# Nanobody substitutions at a helical site on a DUF7673 protein

A tryptophan stands out at this site on the target, a DUF7673 domain-containing protein. Its broad ring lies near an alanine-rich helical surface bordered by polar and charged residues. The binder is a nanobody (VHH). Every structure here is predicted, and every verdict on binding is computed from those models rather than measured.

Target sequence: MWGDAHSPPVQTNKPRKRSMTAKQDSERAALARLIKIAKGDTGQSRRVADFLLAWWNAGSCGSFDLTSLWALDRAIVEDMTVVFGLIGQAGNYPDQLDPALGPEFAAIIAQWRPALAD

Starting nanobody: EVQLVESGGGLVQPGGSLTLSCAASGFKETPPFMAWYRQAPGKKRELVAGINLYGHTNYADSVKGRFTISRDNAKNSVYLQMNSLRAEDTAVYYCAAITLSPDGFFAKFYWGQGTLVTVSS

In silico complex, binder last:
């Protein structure tokens, strides 16, 4: 059984922050594209909204059925894969990650999860 | 106490125009999203148009190009300009404001009483 996990990492001249910033920009671009789709009123819009809202609050907004991916365009699934990785690494809800996302997710909730009057 | 007061509904001929207005009061902070919904008899309430704090809008496909939403954040007011009205636009139109709950994870909806728009020749 071989493991090379104990080898010292190779140091480079590139700062890790630059790599993290570029990755974060790519993740945020994918998220922005998904949010735009989720604000629409199509069947794909609904499936993307289900994905995003499961991250927002699965208890109040529902979970995401993974077989929904079969009814989505490839480009959308690729963006969801990127955002899935973002969710796993961030450990934050959308509005904790970026407060500006609160109003964006409110728009998605307004479209796909209108609440009854209390 | 939170109040949403709609105005501007009425009877209009096909092809006509109306402007709906909604004045919101009683909010501690500007709502992050305000919207117009409509409900025709026997149908589910649907989102017609929404606008967030940053001016980003979304529209139902059936109204794109004909309806324009705008908001005045200083007055917590939202407006719906409805042009090229059709018989299928006949509905009760509801203003809504969506806020985040105190814990920041839930949306809470506030609704007006509605204003009737009838498009008929």
């Amino acid at each position: 059984m071989w493991g090379d996990a104990h080898s010292p990492p190779v140091q480079t001249n590139k700062p890790r922050k630059r790599s993290m910033t570029a990755k974060q920009d790519s993740e945020r671009a994918a998220l922005a594209r998904l949010i735009k789709i989720a604000k629409g009123d199509t069947g794909q819009s609904r499936r993307v909204a289900d994905f995003l809202l499961a991250w927002w609050n699965a208890g109040s907004c529902g979970s995401f059925d993974l077989t929904s991916l079969w009814a989505l365009d490839r480009a959308i699934v690729e963006d969801m894969t990127v955002v899935f990785g973002l969710i796993g690494q961030a450990g934050n809800y959308p509005d904790q990650l970026d407060p500006a996302l609160g109003p964006e997710f409110a728009a998605i909730i307004a479209q796909w999860r209108p609440a009854l009057a209390d | 106490e939170v109040q949403l007061v709609e105005s501007g509904g009425g009877l209009v001929q096909p092809g006509g125009s109306l402007t709906l207005s909604c004045a919101a009061s009683g909010f501690k902070e500007t709502p992050p999203f305000m919207a117009w919904y409509r409900q025709a008899p026997g149908k589910k309430r649907e989102l017609v148009a929404g606008i967030n704090l940053y001016g980003h809008t979304n529209y139902a496909d059936s109204v794109k190009g004909r309806f324009t939403i705008s908001r005045d954040n200083a007055k917590n007011s939202v407006y719906l300009q409805m042009n090229s009205l059709r018989a299928e636009d006949t509905a009760v139109y509801y203003c809504a404001a969506i806020t985040l709950s105190p814990d920041g994870f839930f949306a809470k909806f506030y609704w007006g009483q509605g204003t009737l728009v009838t498009v008929s020749s």

Residues are numbered sequentially along each chain, not by an antibody scheme. Each candidate is made from the baseline, the best design up to that point, and compared with it.

## 1. Asn58 to Phe

In the binder's CDR2, Asn58 rests against target Lys39. With Phe in its place, the candidate scores below the baseline.

No reliable binding arrangement emerges. A large, nonpolar ring may be a poor substitute for a small amide beside this charged part of the target.

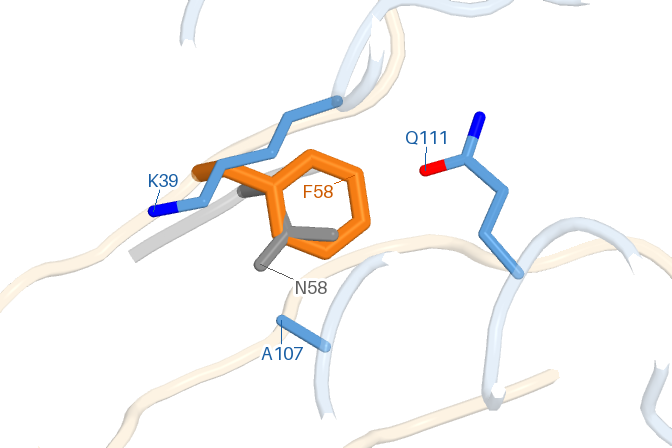
Binder Asn58 (gray) to Phe (orange), with target Lys39, Ala107 and Gln111 in blue. Only one of the repeated predictions is pictured each time, with dashes for its possible hydrogen bonds; the text counts only contacts that most of the models share.

## 2. Pro31 to Thr, Tyr54 to Asp, Phe105 to Gly

Binder Pro31 in CDR1 has no steady partner, while Tyr54 in CDR2 lies against target Ala100 and Pro103. In CDR3, Phe105 touches target Tyr93 and Gln96, and its backbone hydrogen-bonds to target Trp56. The candidate is predicted to bind worse.

Its placement is uncertain. Glycine removes a ring and could loosen CDR3, but the substitutions cannot be judged separately here.

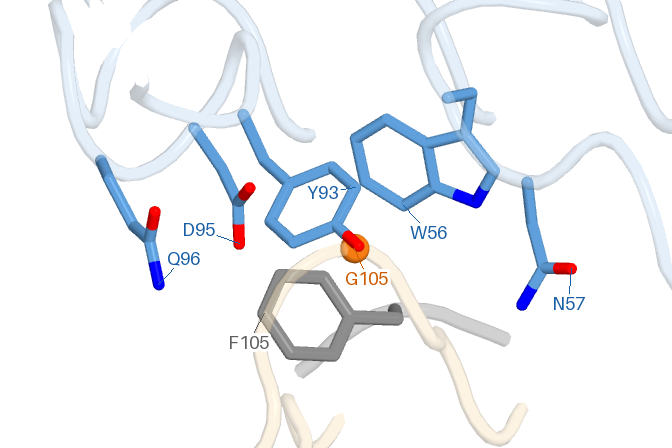
Binder Phe105 to Gly, near target Trp56, Tyr93, Asp95 and Gln96.

## 3. Phe33 to Val

Phe33 in the binder's CDR1 covers target Ala106, Ala107 and Ala110. The Val candidate underperforms in silico.

The model does not settle on a complex. Alanines leave a shallow, nonpolar surface on a helix, and short, branched valine probably cannot span it as a phenyl ring does.

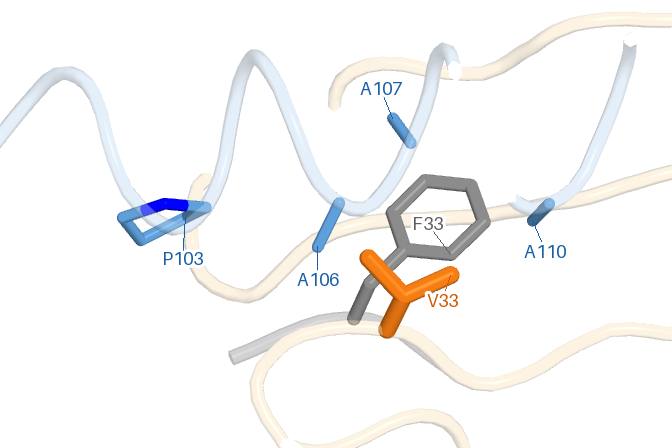
Binder Phe33 to Val, with target Pro103, Ala106, Ala107 and Ala110.

## 4. Phe105 to Arg

Arg replaces the CDR3 ring that sits against target Tyr93 and Gln96. This candidate is a better predicted binder and becomes the baseline.

Binder Arg105 keeps contact with target Tyr93, hydrogen-bonds to target Trp56 and Asn57, and forms a salt bridge with target Asp95. The gain probably reflects arginine's dual character: its long stem can lie along an aromatic neighbor while its positive tip pairs with an acid.

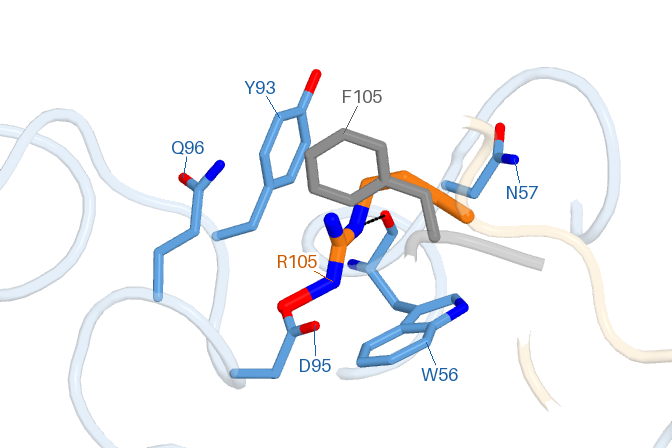
Binder Phe105 to Arg, among target Trp56, Asn57, Tyr93, Asp95 and Gln96.

## 5. His56 to Thr, Phe106 to Asp, Phe109 to Tyr

Binder His56 in CDR2 hydrogen-bonds to target Glu104. In CDR3, Phe106 grazes target Asn57, and Phe109 nestles among target Ile109, Ala110, Pro114, Leu116 and Ala117. Together the substitutions score far below the baseline.

No dependable contacts can be read. A lost hydrogen bond, an added negative charge or a hydroxyl in nonpolar surroundings could each contribute.

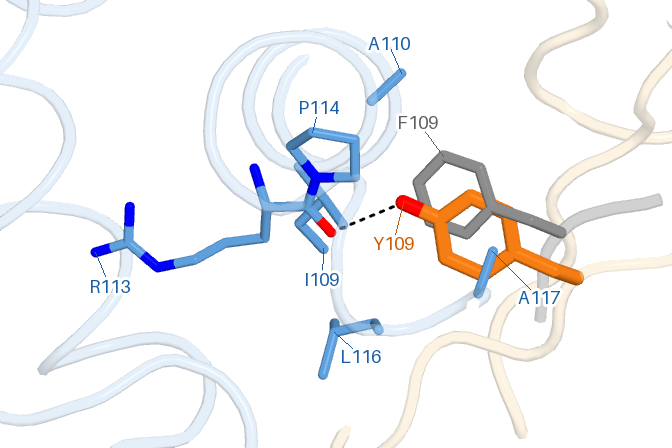
Binder Phe109 to Tyr, with target Ile109, Ala110, Pro114, Leu116 and Ala117.

## 6. Tyr54 to Asp, Gly104 to Asn, Phe106 to Gln

Binder Tyr54 leans on target Ala100 and Pro103. In CDR3, Gly104 makes no consistent contact and Phe106 only brushes target Asn57. The candidate outperforms the baseline in silico, and all three substitutions are carried forward.

Binder Asp54 has no steady partner, Asn104 lightly touches target Asn57, and Gln106 skims target Asn57 and Ser60. These sparse contacts do not explain the gain. Asp54 was also part of candidate 2, so a substitution in a losing combination can still belong to a winning one.

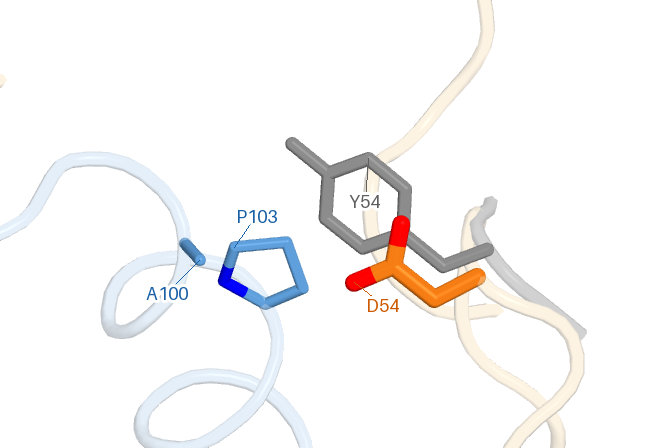
Binder Tyr54 to Asp, beside target Ala100 and Pro103.

## 7. Phe33 to Met

Met takes the place of the CDR1 ring over target Ala106, Ala107 and Ala110. The substitution is predicted to be strongly deleterious.

The nanobody cannot be placed with confidence. Methionine is hydrophobic and longer than valine, yet neither serves, which suggests that this surface favors a flat, rigid ring.

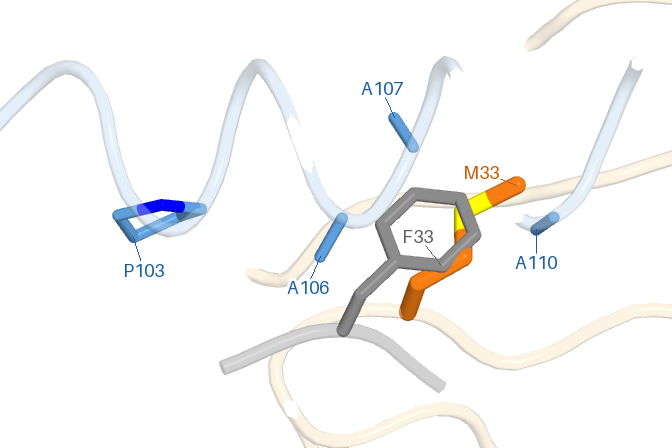
Binder Phe33 to Met, with target Pro103, Ala106, Ala107 and Ala110.

## 8. Pro32 to Ala, Leu100 to Ala, Ser101 to Gly

Binder Pro32 in CDR1 meets target Pro103. In CDR3, Leu100 fits against target Trp56, Gly102 and Ala106, while Ser101 has no regular contact. The result is a much poorer predicted binder.

Its binding geometry is unresolved. All three side chains shrink, which plausibly costs both nonpolar contact and loop rigidity, though their individual shares are unknown.

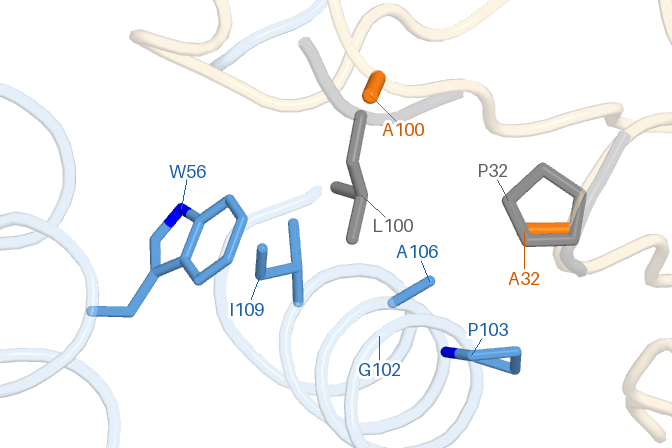
Binder Leu100 to Ala and Pro32 to Ala, overlaid on the earlier design's pose, with target Trp56, Gly102, Pro103 and Ala106.

## 9. Leu100 to Phe

Binder Leu100, in contact with target Trp56, Gly102 and Ala106, becomes aromatic. The candidate is predicted to bind far worse.

There is no trustworthy complex to inspect. A rigid ring may fit less comfortably than leucine in this baseline while offering no polar interaction in return.

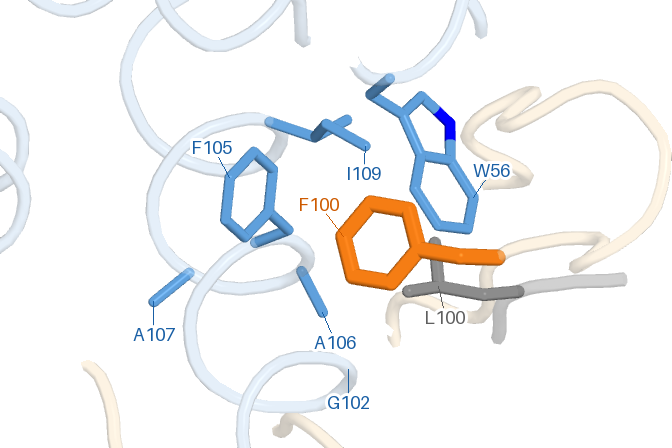
Binder Leu100 to Phe, superimposed on the earlier design's pose, with target Trp56, Gly102, Ala106 and Ile109.

## 10. Asn58 to Phe

In the current baseline, binder Asn58 makes only glancing contact with target Lys39 and Ala107. Substituting Phe puts the candidate far below that baseline.

As in candidate 1, the model finds no convincing placement. Even a lightly engaged position can be restrictive, perhaps because it lacks room for a ring.

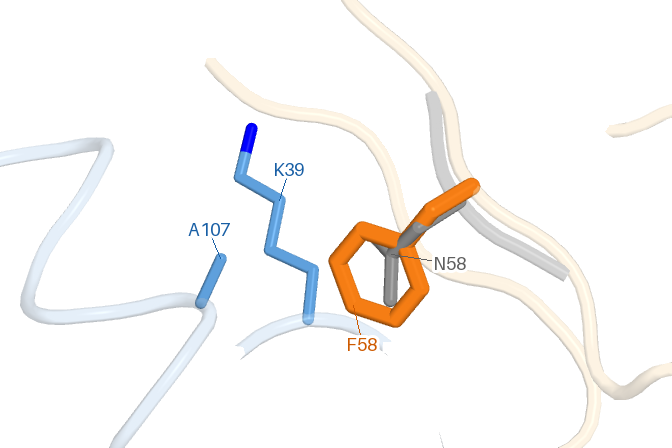
Binder Asn58 to Phe, laid onto the earlier design's pose, near target Lys39 and Ala107.

## 11. Ile98 to Tyr, Leu100 to Asn, Arg105 to Ser

All three positions lie in the binder's CDR3. Ile98 touches target Ala106 and Ala110, and Leu100 meets target Trp56, Gly102 and Ala106. Arg105 engages target Trp56, Asn57 and Tyr93 and pairs with target Asp95. In silico, the candidate underperforms by a wide margin.

Its new contacts are undetermined. Serine cannot keep the salt bridge, asparagine brings polarity to a nonpolar patch, and tyrosine may crowd the helix; any of these could matter.

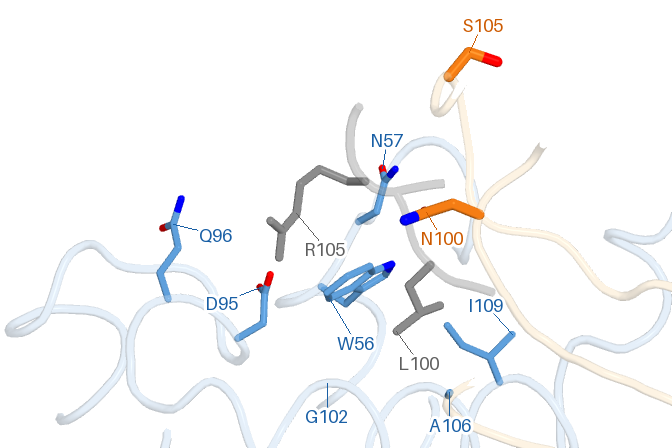
Binder Arg105 to Ser and Leu100 to Asn, overlaid on the earlier design's pose, with target Trp56, Asn57, Asp95 and Ala106.

## 12. Asn58 to Leu, Leu100 to Val, Phe109 to Leu

Binder Asn58 skims target Lys39 and Ala107, Leu100 adjoins target Trp56, and Phe109 occupies the patch around target Ile109 and Pro114. This combination is predicted to be highly deleterious.

No clear docking arrangement results. Every new residue is hydrophobic, so that property alone seems insufficient. The smaller CDR3 side chains may fall short of their partners.

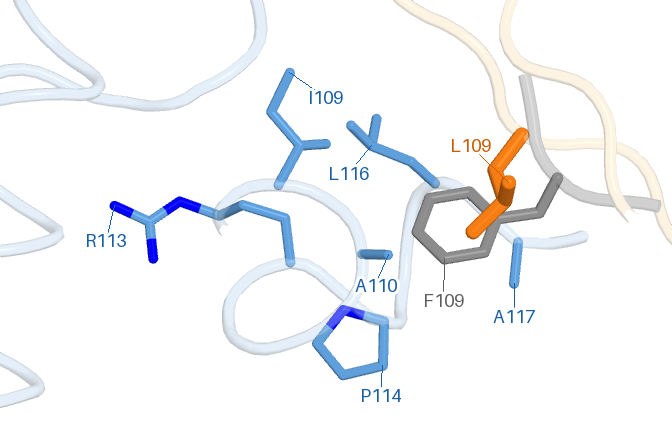
Binder Phe109 to Leu, with target Ile109, Ala110, Pro114, Leu116 and Ala117.

## 13. Leu100 to Ala

This substitution trims only the binder leucine that reaches target Trp56, Gly102 and Ala106. The candidate scores far below the baseline.

The complex is again uncertain, probably because a methyl group cannot bridge the tryptophan and the helix. This change alone could account for candidate 8, although that does not show its companions there to be harmless.

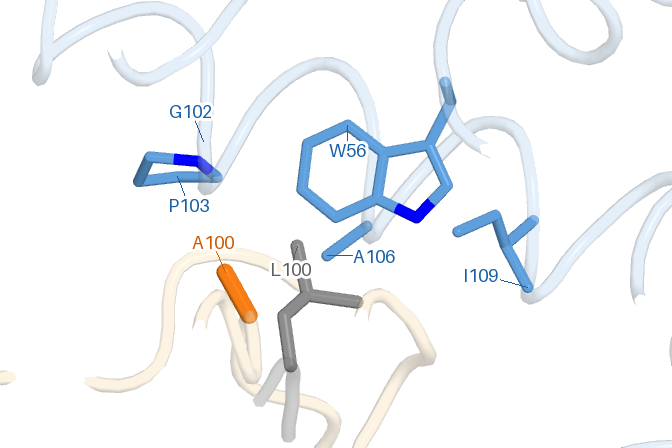
Binder Leu100 to Ala, beside target Trp56, Gly102 and Ala106.

## 14. Ile98 to Leu, Pro102 to Leu, Lys108 to Leu

In the binder's CDR3, Ile98 rests on target Ala106 and Ala110, Pro102 just reaches target Asp95, and Lys108 has no stable partner. With leucine at all three, the nanobody is predicted to bind much worse.

Leu98 keeps the same partners, Leu102 lies against target Asp95, and Leu108 remains unengaged. Elsewhere, binder Phe33, Tyr37 and Asn52 lose packing with target Ala106, Ala110 and Pro103, respectively. Binder Pro32 and His56 gain contacts with target Ala106 and Lys39, and binder Lys64 forms a salt bridge with target Asp41. Poorer seating along the helix may outweigh these gains, but no single substitution can be blamed.

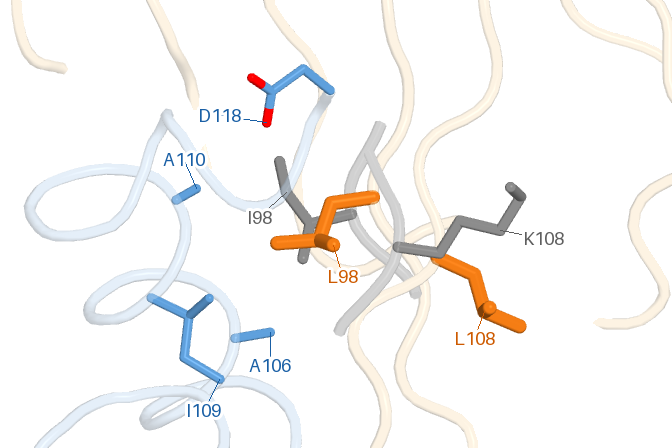
Binder Ile98 to Leu and Lys108 to Leu, with target Ala106, Ile109, Ala110 and Asp118.

## 15. Phe109 to Tyr

A hydroxyl is added to binder Phe109, whose ring sits among target Ile109, Ala110, Pro114, Leu116 and Ala117. The candidate is a far poorer predicted binder.

The model gives no credible pose. Burying a hydroxyl without a hydrogen-bond partner is costly, and this nonpolar patch may also lack space for it. The same substitution could be enough to explain candidate 5.

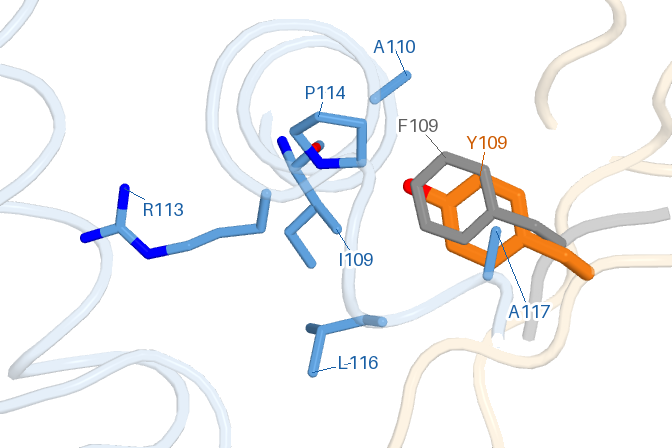
Binder Phe109 to Tyr, among target Ile109, Ala110, Arg113, Pro114, Leu116 and Ala117.

## 16. Asn52 to Asp, His56 to Asn, Leu100 to Ala

Binder Asn52 and His56 in CDR2 both hydrogen-bond to target Glu104, and Asn52 also touches target Pro103. Binder Leu100 lies against target Trp56, Gly102 and Ala106. The candidate underperforms severely in silico.

Its position on the target is ill defined. Asp52 might repel target Glu104, but Leu100 to Ala is so costly alone that little can be inferred about the CDR2 changes.

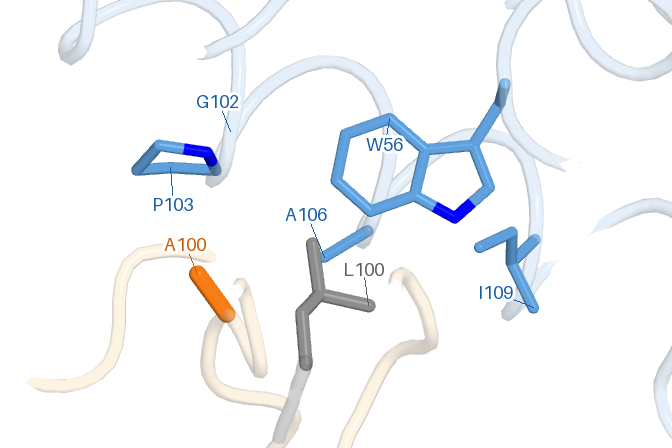
Binder Leu100 to Ala, with target Trp56, Gly102, Pro103 and Ala106.

## 17. Asn52 to Tyr

Tyr replaces the small CDR2 amide that touches target Pro103 and hydrogen-bonds to target Glu104. The candidate scores far above the baseline and takes its place.

The nanobody shifts on the target. Tyr52 lies against target Lys39, Ala107 and Ile108 and hydrogen-bonds to target Gln111, which binder Phe33 now also reaches. Salt bridges appear between binder Asp54 and target Lys39, and between framework Arg45 and target Asp118. In exchange, binder His56 loses its hydrogen bond to target Glu104, and binder Phe33 and Tyr37 give up packing with target Ala106 and Ala110, respectively.

Tyrosine's ring and hydroxyl appear well matched to this mixed nonpolar and polar surface. Part of the gain probably comes from the shift itself, which gives the previously idle Asp54 a partner.

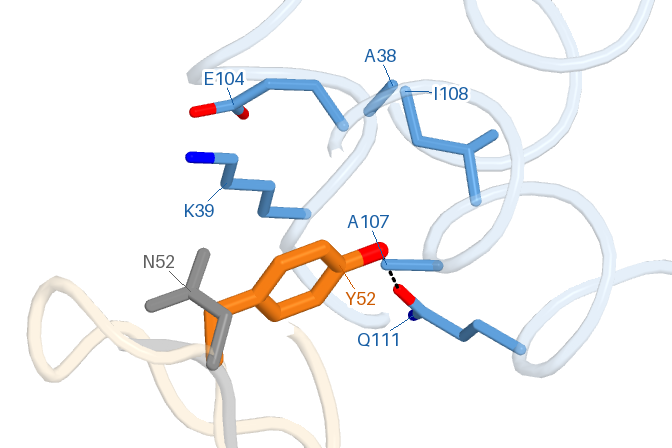
Binder Asn52 to Tyr, with the old binder laid onto the new pose, near target Lys39, Glu104, Ala107, Ile108 and Gln111.

## 18. Leu100 to Tyr

After the shift, binder Leu100 still contacts target Trp56, Gly102 and Ala106. Tyr here is predicted to be roughly neutral, and the baseline keeps Leu.

Tyr100 retains those partners, adds target Pro103 and hydrogen-bonds to target Asp95. However, binder Arg105 loses its backbone hydrogen bond to target Trp56, and binder Ala107 leaves target Ile109, so gains and losses may cancel. The contrast with Phe in candidate 9 could reflect the hydroxyl, the shifted pose or both.

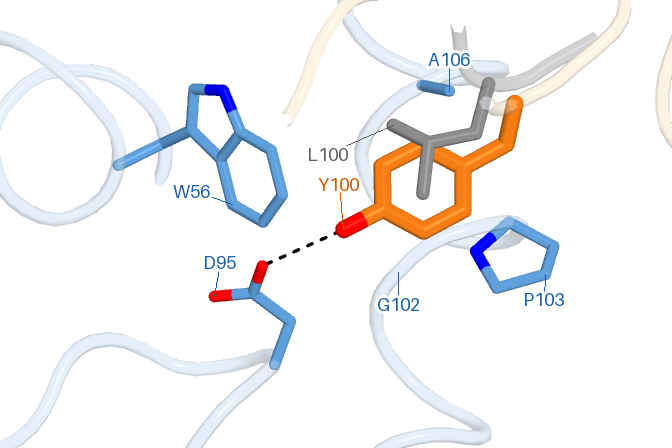
Binder Leu100 to Tyr, with target Trp56, Asp95, Gly102, Pro103 and Ala106.

## 19. Arg105 to Asn

Binder Arg105 lies along target Trp56 and Tyr93, hydrogen-bonds to that tryptophan and forms a salt bridge with target Asp95. The Asn candidate is predicted to bind worse and is not kept.

Asn105 makes only faint contact with target Trp56. A short, neutral amide apparently lacks the reach and charge that suit this position.

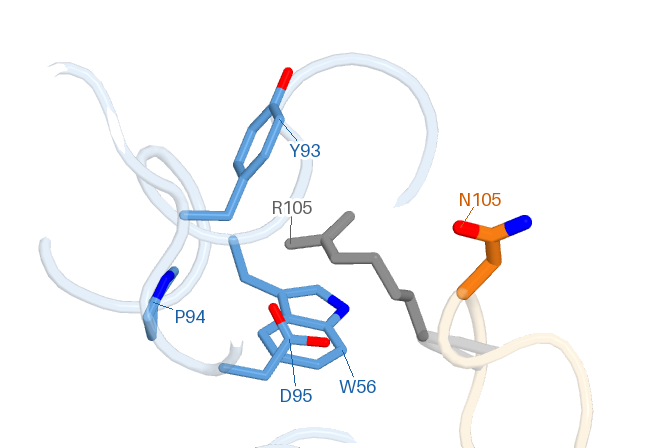
Binder Arg105 to Asn, beside target Trp56, Tyr93, Pro94 and Asp95.

## The resulting design

Candidate 17 is the best overall and is predicted to bind far better than the starting nanobody, with a confidently modelled interface. It carries Asn52 to Tyr, Tyr54 to Asp, Gly104 to Asn, Phe105 to Arg and Phe106 to Gln.

Final sequence: EVQLVESGGGLVQPGGSLTLSCAASGFKETPPFMAWYRQAPGKKRELVAGIYLDGHTNYADSVKGRFTISRDNAKNSVYLQMNSLRAEDTAVYYCAAITLSPDNRQAKFYWGQGTLVTVSS

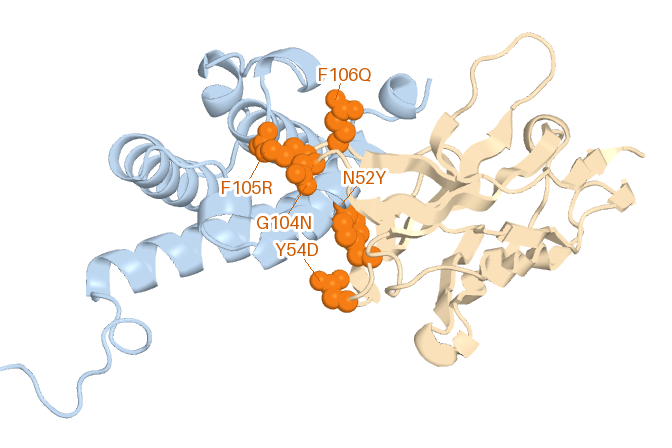
The whole final complex, with the target in pale blue, the binder in pale orange and the side chains that differ from the start as orange spheres.

## What this target wants from a binder

The predictions favor closely fitted nonpolar side chains along the helical surface: binder Phe33 over target Ala107 and Ala110, binder Phe109 by target Ala110 and Ala117, and binder Leu100 between target Trp56 and Ala106. Tyr at binder position 100 does about as well in the final pose.

Around that core, they favor side chains that combine reach with a polar tip. Binder Tyr52 lies against target Lys39 and Ile108 and bonds to target Gln111, while binder Arg105 links target Trp56, Tyr93 and Asp95. The charges of binder Asp54, Arg45 and Lys64 complement target Lys39, Asp118 and Asp41, though their separate contributions are untested.

On the binder, the predictions argue against Val or Met at 33, Tyr at 109 and Asn at 105. They also disfavor Phe at 58 and Ala or Phe at 100. Of these, all but Asn105 were examined only before the pose shifted. At the core, even a conservative substitution can carry a large predicted cost, so the fit of a side chain appears to matter as well as its hydrophobicity.